Client: What chemical problem does this site on the SAV-6107-like HEPN domain-containing protein from Actinomycetes pose?

Consultant: Its helices and loops mix greasy side chains with charged and polar ones. A binder has to cover the former while leaving the latter access to water or a partner.

Client: Here is the target: MSATELLRHAQRIVKQSRADGLSSRMAAFLARQALEEIIELRCAGVGAPAPWANTRSQLVVLRSLDTEEAADGAAIAWNRLSAACHVHAFELQPSAAEIEYLCGVVESLLPDSVPP

And the starting 66-residue minibinder: MSKEEIAELFLKVLEKIVGKKTPKLKELAEFLAEEFAESEEEVKILLKLMNTKSFKDFAKDYLAEN

Predicted structure:
Amino acid sequence: MSATELLRHAQRIVKQSRADGLSSRMAAFLARQALEEIIELRCAGVGAPAPWANTRSQLVVLRSLDTEEAADGAAIAWNRLSAACHVHAFELQPSAAEIEYLCGVVESLLPDSVPP
Amino acid sequence: MSKEEIAELFLKVLEKIVGKKTPKLKELAEFLAEEFAESEEEVKILLKLMNTKSFKDFAKDYLAEN
């Protein structure tokens, strides 16, 4: 499944959402799945493919070999999206605006759309 | 397929993943059908996603919030 397809669904859900908790959690889950694939692709793109490694290890690879902007953006977005996926009744739900922002960060990290 | 047929398909997959039948699974299945039922391609994308460990964990966490 491509990262672009996952991200498109996440963005559509958050735009159609009426700020209910299921919509926000599903959008965050899809965006994180897209981001995890993007992180793996960027590791391969910097010459250090690590598909067997967990996302935290792959983020260490990006910190070492990718741009500071890409590594920082990926780490921050992954942590925020991970928190949003695991929100329970006793925690604050992320806003639709926060999820939209994070989707934009994930989109900017796509290898085909990586800024110089 | 109709949205009801797609929702029933998703419900069967969710029940297999979680190993039980609950009203929350029906709610999740109907949400997924509403969001992903625009084409057969979208249904196939979601079915592939539902086979992943990450989605199975997400679905179990969703149920744990009873």
């Amino acid at each position: 499944m491509s990262a672009t397809e996952l991200l498109r669904h996440a963005q559509r859900i958050v735009k159609q959402s009426r700020a209910d908790g299921l919509s926000s959690r599903m959008a965050a889950f899809l965006a994180r799945q897209a981001l995890e694939e993007i992180i793996e692709l960027r590791c391969a793109g910097v010459g250090a493919p690590a598909p067997w490694a967990n996302t935290r290890s792959q983020l260490v690879v990006l910190r070492s070999l990718d741009t500071e902007e890409a590594a920082d953006g990926a780490a921050i977005a992954w942590n925020r999206l991970s928190a949003a996926c695991h929100v329970h009744a006793f925690e604050l739900q992320p806003s639709a605006a926060e999820i939209e922002y994070l989707c934009g960060v994930v989109e900017s990290l796509l290898p085909d759309s990586v800024p110089p | 397929m109709s949205k009801e047929e797609i929702a029933e398909l998703f419900l069967k997959v969710l029940e297999k993943i979680v190993g039980k039948k609950t009203p929350k699974l029906k709610e999740l299945a109907e949400f997924l059908a509403e969001e992903f039922a625009e084409s057969e391609e979208e249904v196939k994308i979601l079915l592939k996603l539902m086979n992943t460990k990450s989605f199975k964990d997400f679905a179990k966490d969703y149920l744990a919030e009873n």

Consultant: However plausible they seem, all the structures and binding effects here are computed, not measured. Each step edits the running best, initially your starting binder, and is compared with it.

Client: Would you expect F36V to help the binder engage the target?

Consultant: No, it should hinder engagement. On binder helix 2, F36 rests against target H9 and L30. Valine may be too short to reach them, but this variant cannot be placed reliably, so its contacts are unknown.

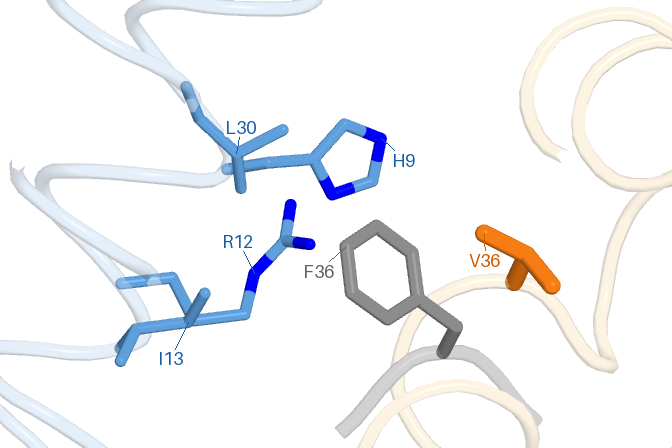
F36V near target H9, R12, I13 and L30, with the old side chain gray, the new one orange and target residues blue. The close-ups each come from a single predicted structure, whose polar contacts are dashed; the description keeps to bonds found in a majority of the models.

Client: What happens to binding with E35R/E41A/S54D/F58V?

Consultant: Predicted binding falls sharply, and the pose is uncertain. The edits put at risk binder F58's packing against target R25, M26 and F29, and binder S54's hydrogen bond to target Q33, but none can be blamed individually.

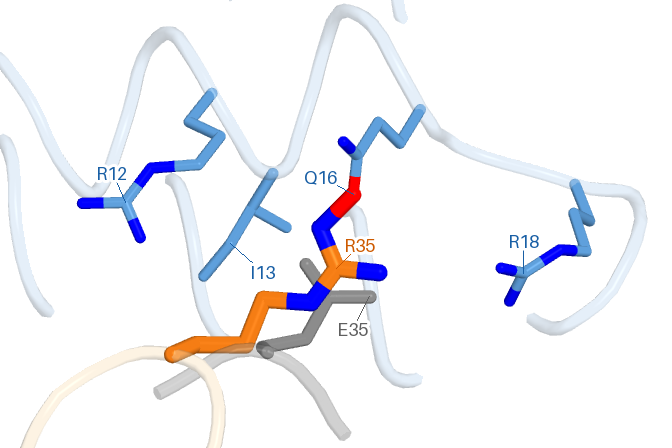
E35R beside target R12, I13, Q16 and R18.

Client: With I45K, would the binder hold on more firmly?

Consultant: Yes, much more firmly in the prediction, so this becomes the running best. On binder helix 3, isoleucine lies against target M1 and E5. Lysine keeps the E5 contact and adds a salt bridge, while binder E42 gains a hydrogen bond to target H9. A polar side chain plausibly suits the acidic neighbor better than a greasy one.

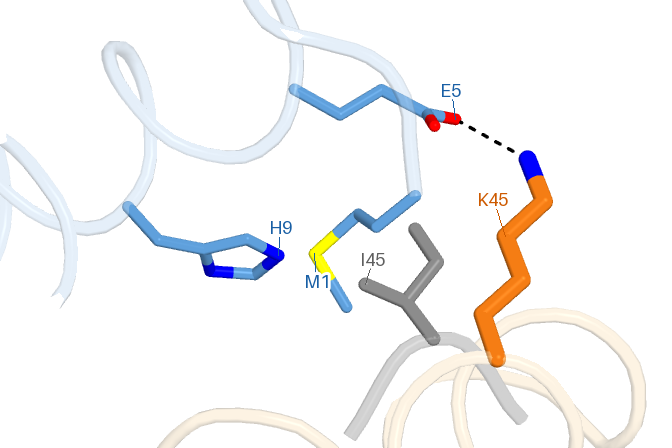
I45K beside target M1, E5 and H9.

Client: Should F31E/L32G/E35I/E65H help engagement?

Consultant: No, it should hinder it greatly. Binder position 31 loses target I13 and M26, position 32 loses target M26, position 35 gives up a salt bridge to target R12, and position 65 loses hydrogen bonds to target H88 and A89. Glycine may also loosen the helix.

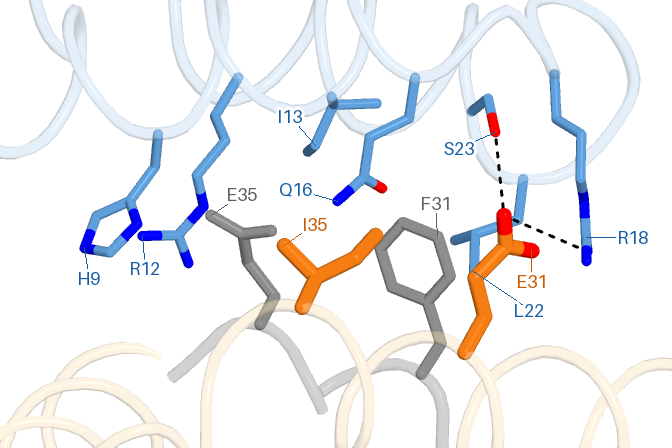
F31E/E35I among target H9, R12, I13, L22 and S23.

Client: Suppose I introduce E41Q. What happens?

Consultant: Predicted binding stays put, and the edit is left behind. Neither side chain at this helix 3 position touches the target steadily, although binder E42 picks up a salt bridge to target R8.

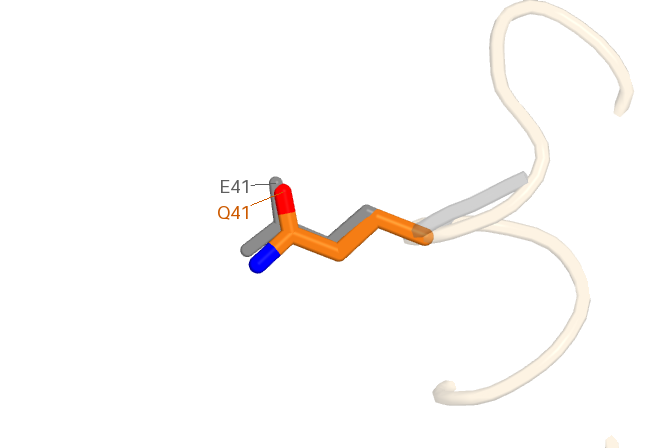
E41Q, with no target residue near enough to draw.

Client: Would F31L give a firmer hold?

Consultant: No, the modelled hold is about the same, so the running best stands. On binder helix 2, leucine keeps target L22 and M26 but lets go of I13 and S23. The aromatic ring appears dispensable.

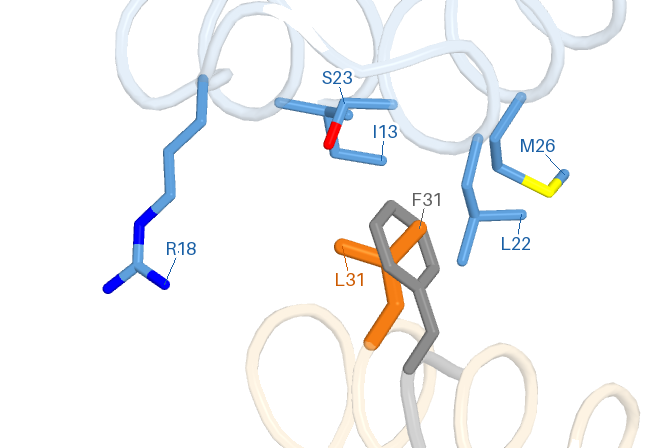
F31L beside target I13, L22, S23 and M26.

Client: Would you expect I6V/F31L/E35S/E42A to help?

Consultant: Yes, it should help, and all four edits carry forward. Binder L31 covers phenylalanine's contacts and adds target Q16 and R18. Binder S35 keeps a hydrogen bond to target H9 but loses the R12 salt bridge. Binder A42 only grazes H9, and V6 makes no lasting contact. Perhaps the small serine lets leucine settle differently, though this step cannot apportion credit.

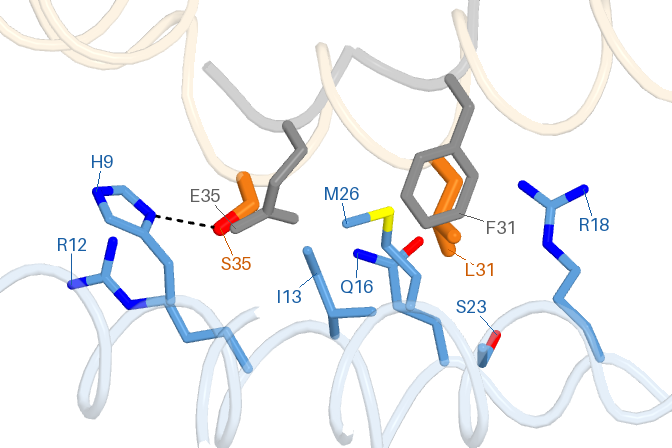
F31L/E35S among target H9, R12, I13, Q16, R18, S23 and M26.

Client: What does L31F/S35Y/K45D do to binding?

Consultant: Computed binding drops steeply. Binder position 31 loses target Q16 and R18, tyrosine trades the hydrogen bond to target H9 for contact with R12, and aspartate puts a negative charge near target E5. Any of these could contribute.

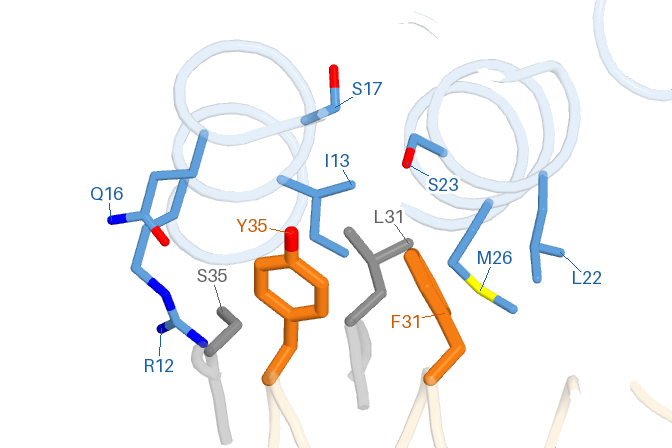
L31F/S35Y among target R12, I13, Q16, L22, S23 and M26.

Client: Would K45D alone make the hold firmer?

Consultant: No, it is predicted to be about as firm, and lysine stays. Aspartate keeps touching target M1 and loses the salt bridge to target E5. That bridge therefore seems inessential here, and the earlier gain may owe more to removing isoleucine. The previous step's drop probably involves the helix 2 edits.

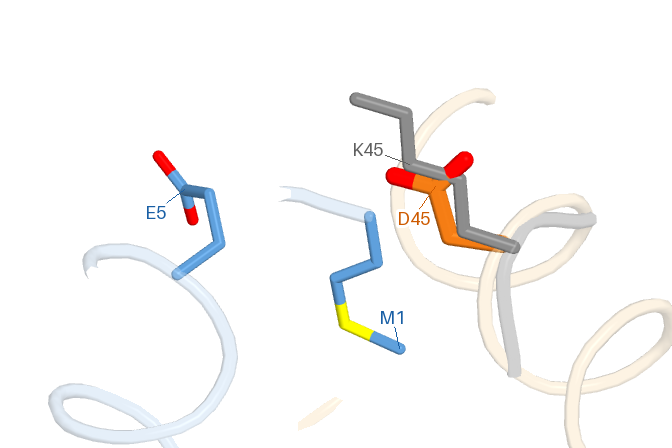
K45D beside target M1 and E5.

Client: Should L31M/E34D/F58Y improve engagement?

Consultant: No, it should hinder it. Methionine misses target Q16 and R18, and the shorter binder D34 scarcely reaches Q16. Tyrosine on helix 4 meets the same target residues as phenylalanine, with no hydrogen bond across the interface to reward its hydroxyl.

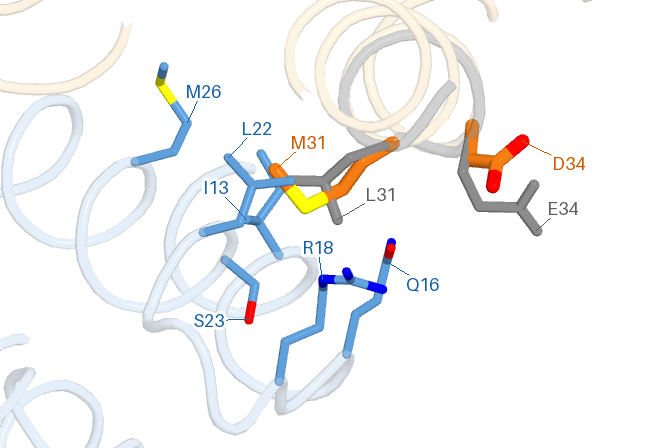
L31M/E34D among target I13, Q16, R18, L22, S23 and M26.

Client: If I introduce V13L/A42E/V43A, what happens?

Consultant: Predicted binding decreases greatly, even though binder E42 forms a salt bridge with target R8. Binder positions 13 and 43 have no stable target contact before or after. The contacts do not explain so large a loss.

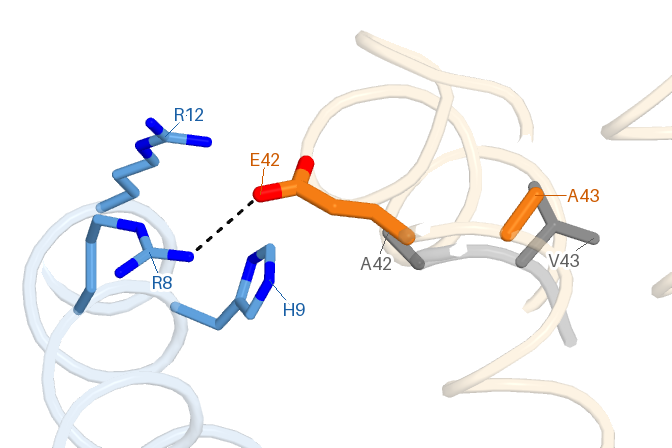
A42E/V43A near target R8, H9 and R12.

Client: Would the binder grip more tightly with F36H?

Consultant: No, far less tightly, by prediction. Histidine stays against target H9 but loses M1 and L30. Its smaller, more polar ring is probably a poor match for those two hydrophobic side chains.

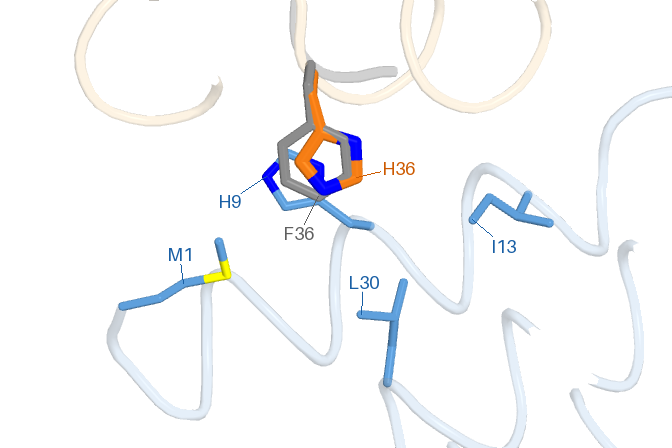
F36H beside target M1, H9, I13 and L30.

Client: Would you expect E34T/S35W/K45N to help?

Consultant: No, engagement should suffer badly. Tryptophan spreads over target R12, I13 and Q16 without serine's hydrogen bond to H9. Meanwhile binder L31 loses I13 and Q16, and binder position 34 loses Q16, suggesting that the large ring displaces its neighbors. Asparagine replaces the salt bridge to target E5 with a hydrogen bond.

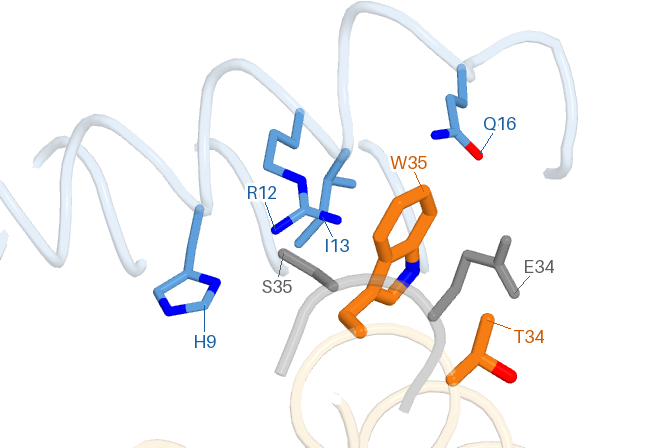
E34T/S35W beside target H9, R12, I13 and Q16.

Client: What happens to binding with E30D/F36D/F58D?

Consultant: It is expected to fall heavily, and no trustworthy pose emerges. Binder E30 only brushes target R18, whereas binder F36 and F58 cover largely hydrophobic surface. Short, charged aspartates are presumably poor substitutes for those rings.

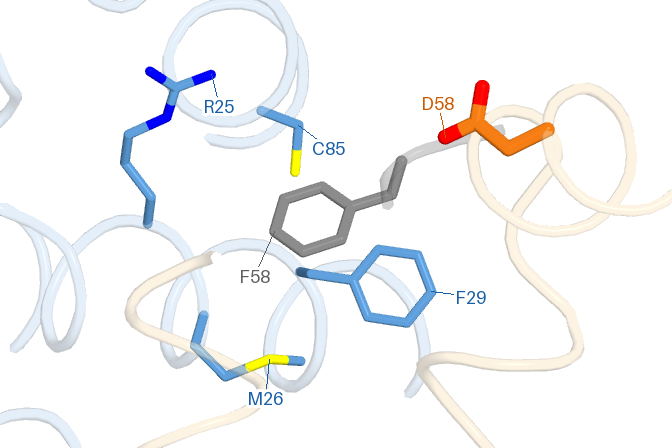
F58D laid onto the earlier design's pose, beside target R25, M26, F29 and C85.

Client: Would E41Q/L46M/F58W hold the target more firmly?

Consultant: Yes, more firmly in the model, and this becomes the running best. Tryptophan keeps target R25, M26 and F29, and also reaches C85, hydrogen bonding to its backbone. Unlike phenylalanine, it has a ring NH to donate. Binder Y62 gains contacts with target H86 and H88, while binder M46 only skims the target and Q41 has no steady contact. Tryptophan is a plausible contributor, but no variant isolates it.

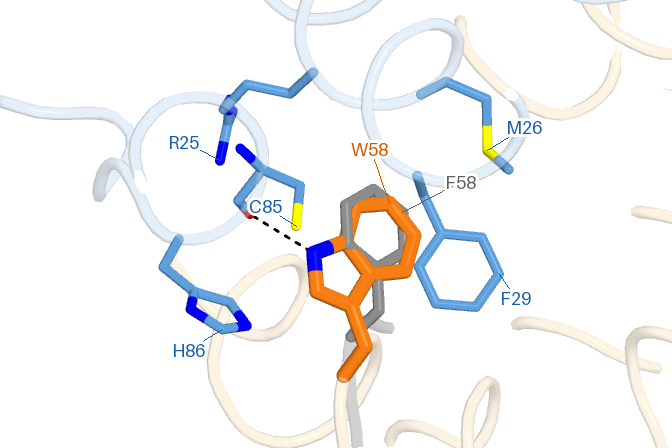
F58W beside target R25, M26, F29, C85 and H86.

Client: Should E27G/E34D/F36H help engagement?

Consultant: No, it should hinder it. Glycine removes a negative charge near target D20, and aspartate swaps contact with target Q16 for a salt bridge to R18. Histidine hydrogen bonds to target H9 but again loses M1 and L30. The polar gains apparently do not make up for lost packing.

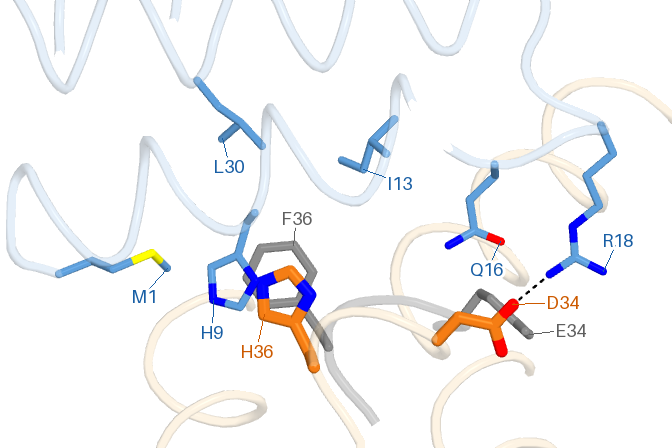
E34D/F36H among target M1, H9, I13, Q16, R18 and L30.

Client: Which design comes out best overall?

Consultant: The one carrying I6V/F31L/E35S/E41Q/E42A/I45K/L46M/F58W. It is predicted to bind far better than the start, and its interface is modelled with confidence.

Its sequence is: MSKEEVAELFLKVLEKIVGKKTPKLKELAELLAESFAESEQAVKKMLKLMNTKSFKDWAKDYLAEN

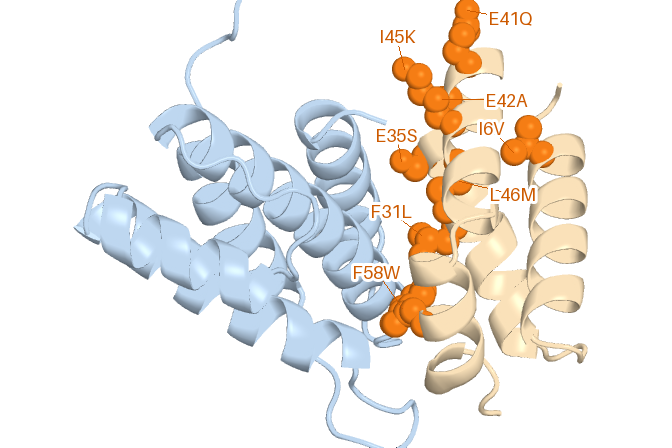
The whole final complex, with the target pale blue, the binder pale orange and side chains that differ from the start as orange spheres.

Client: So what does this target want from a binder?

Consultant: The predictions favor two aromatic anchors: binder F36 against target M1, H9 and L30, and a large ring at binder position 58 against target R25, M26 and F29, with tryptophan also reaching C85. On helix 2, they favor leucine at 31 together with a small serine at 35, both against target I13. Binder position 45, beside target E5, seems to want a polar side chain, though it need not be positive. In the best design, binder L28, L32, L49 and F55 complete the hydrophobic cover, while Y62 and E65 meet the target around H88.

The predictions argue against small or polar replacements at binder position 36. Less certainly, since those edits come in groups, they also disfavor bulky rings at 35 and small side chains at 58. An added salt bridge is no assurance of better predicted binding, so preserve the packing first.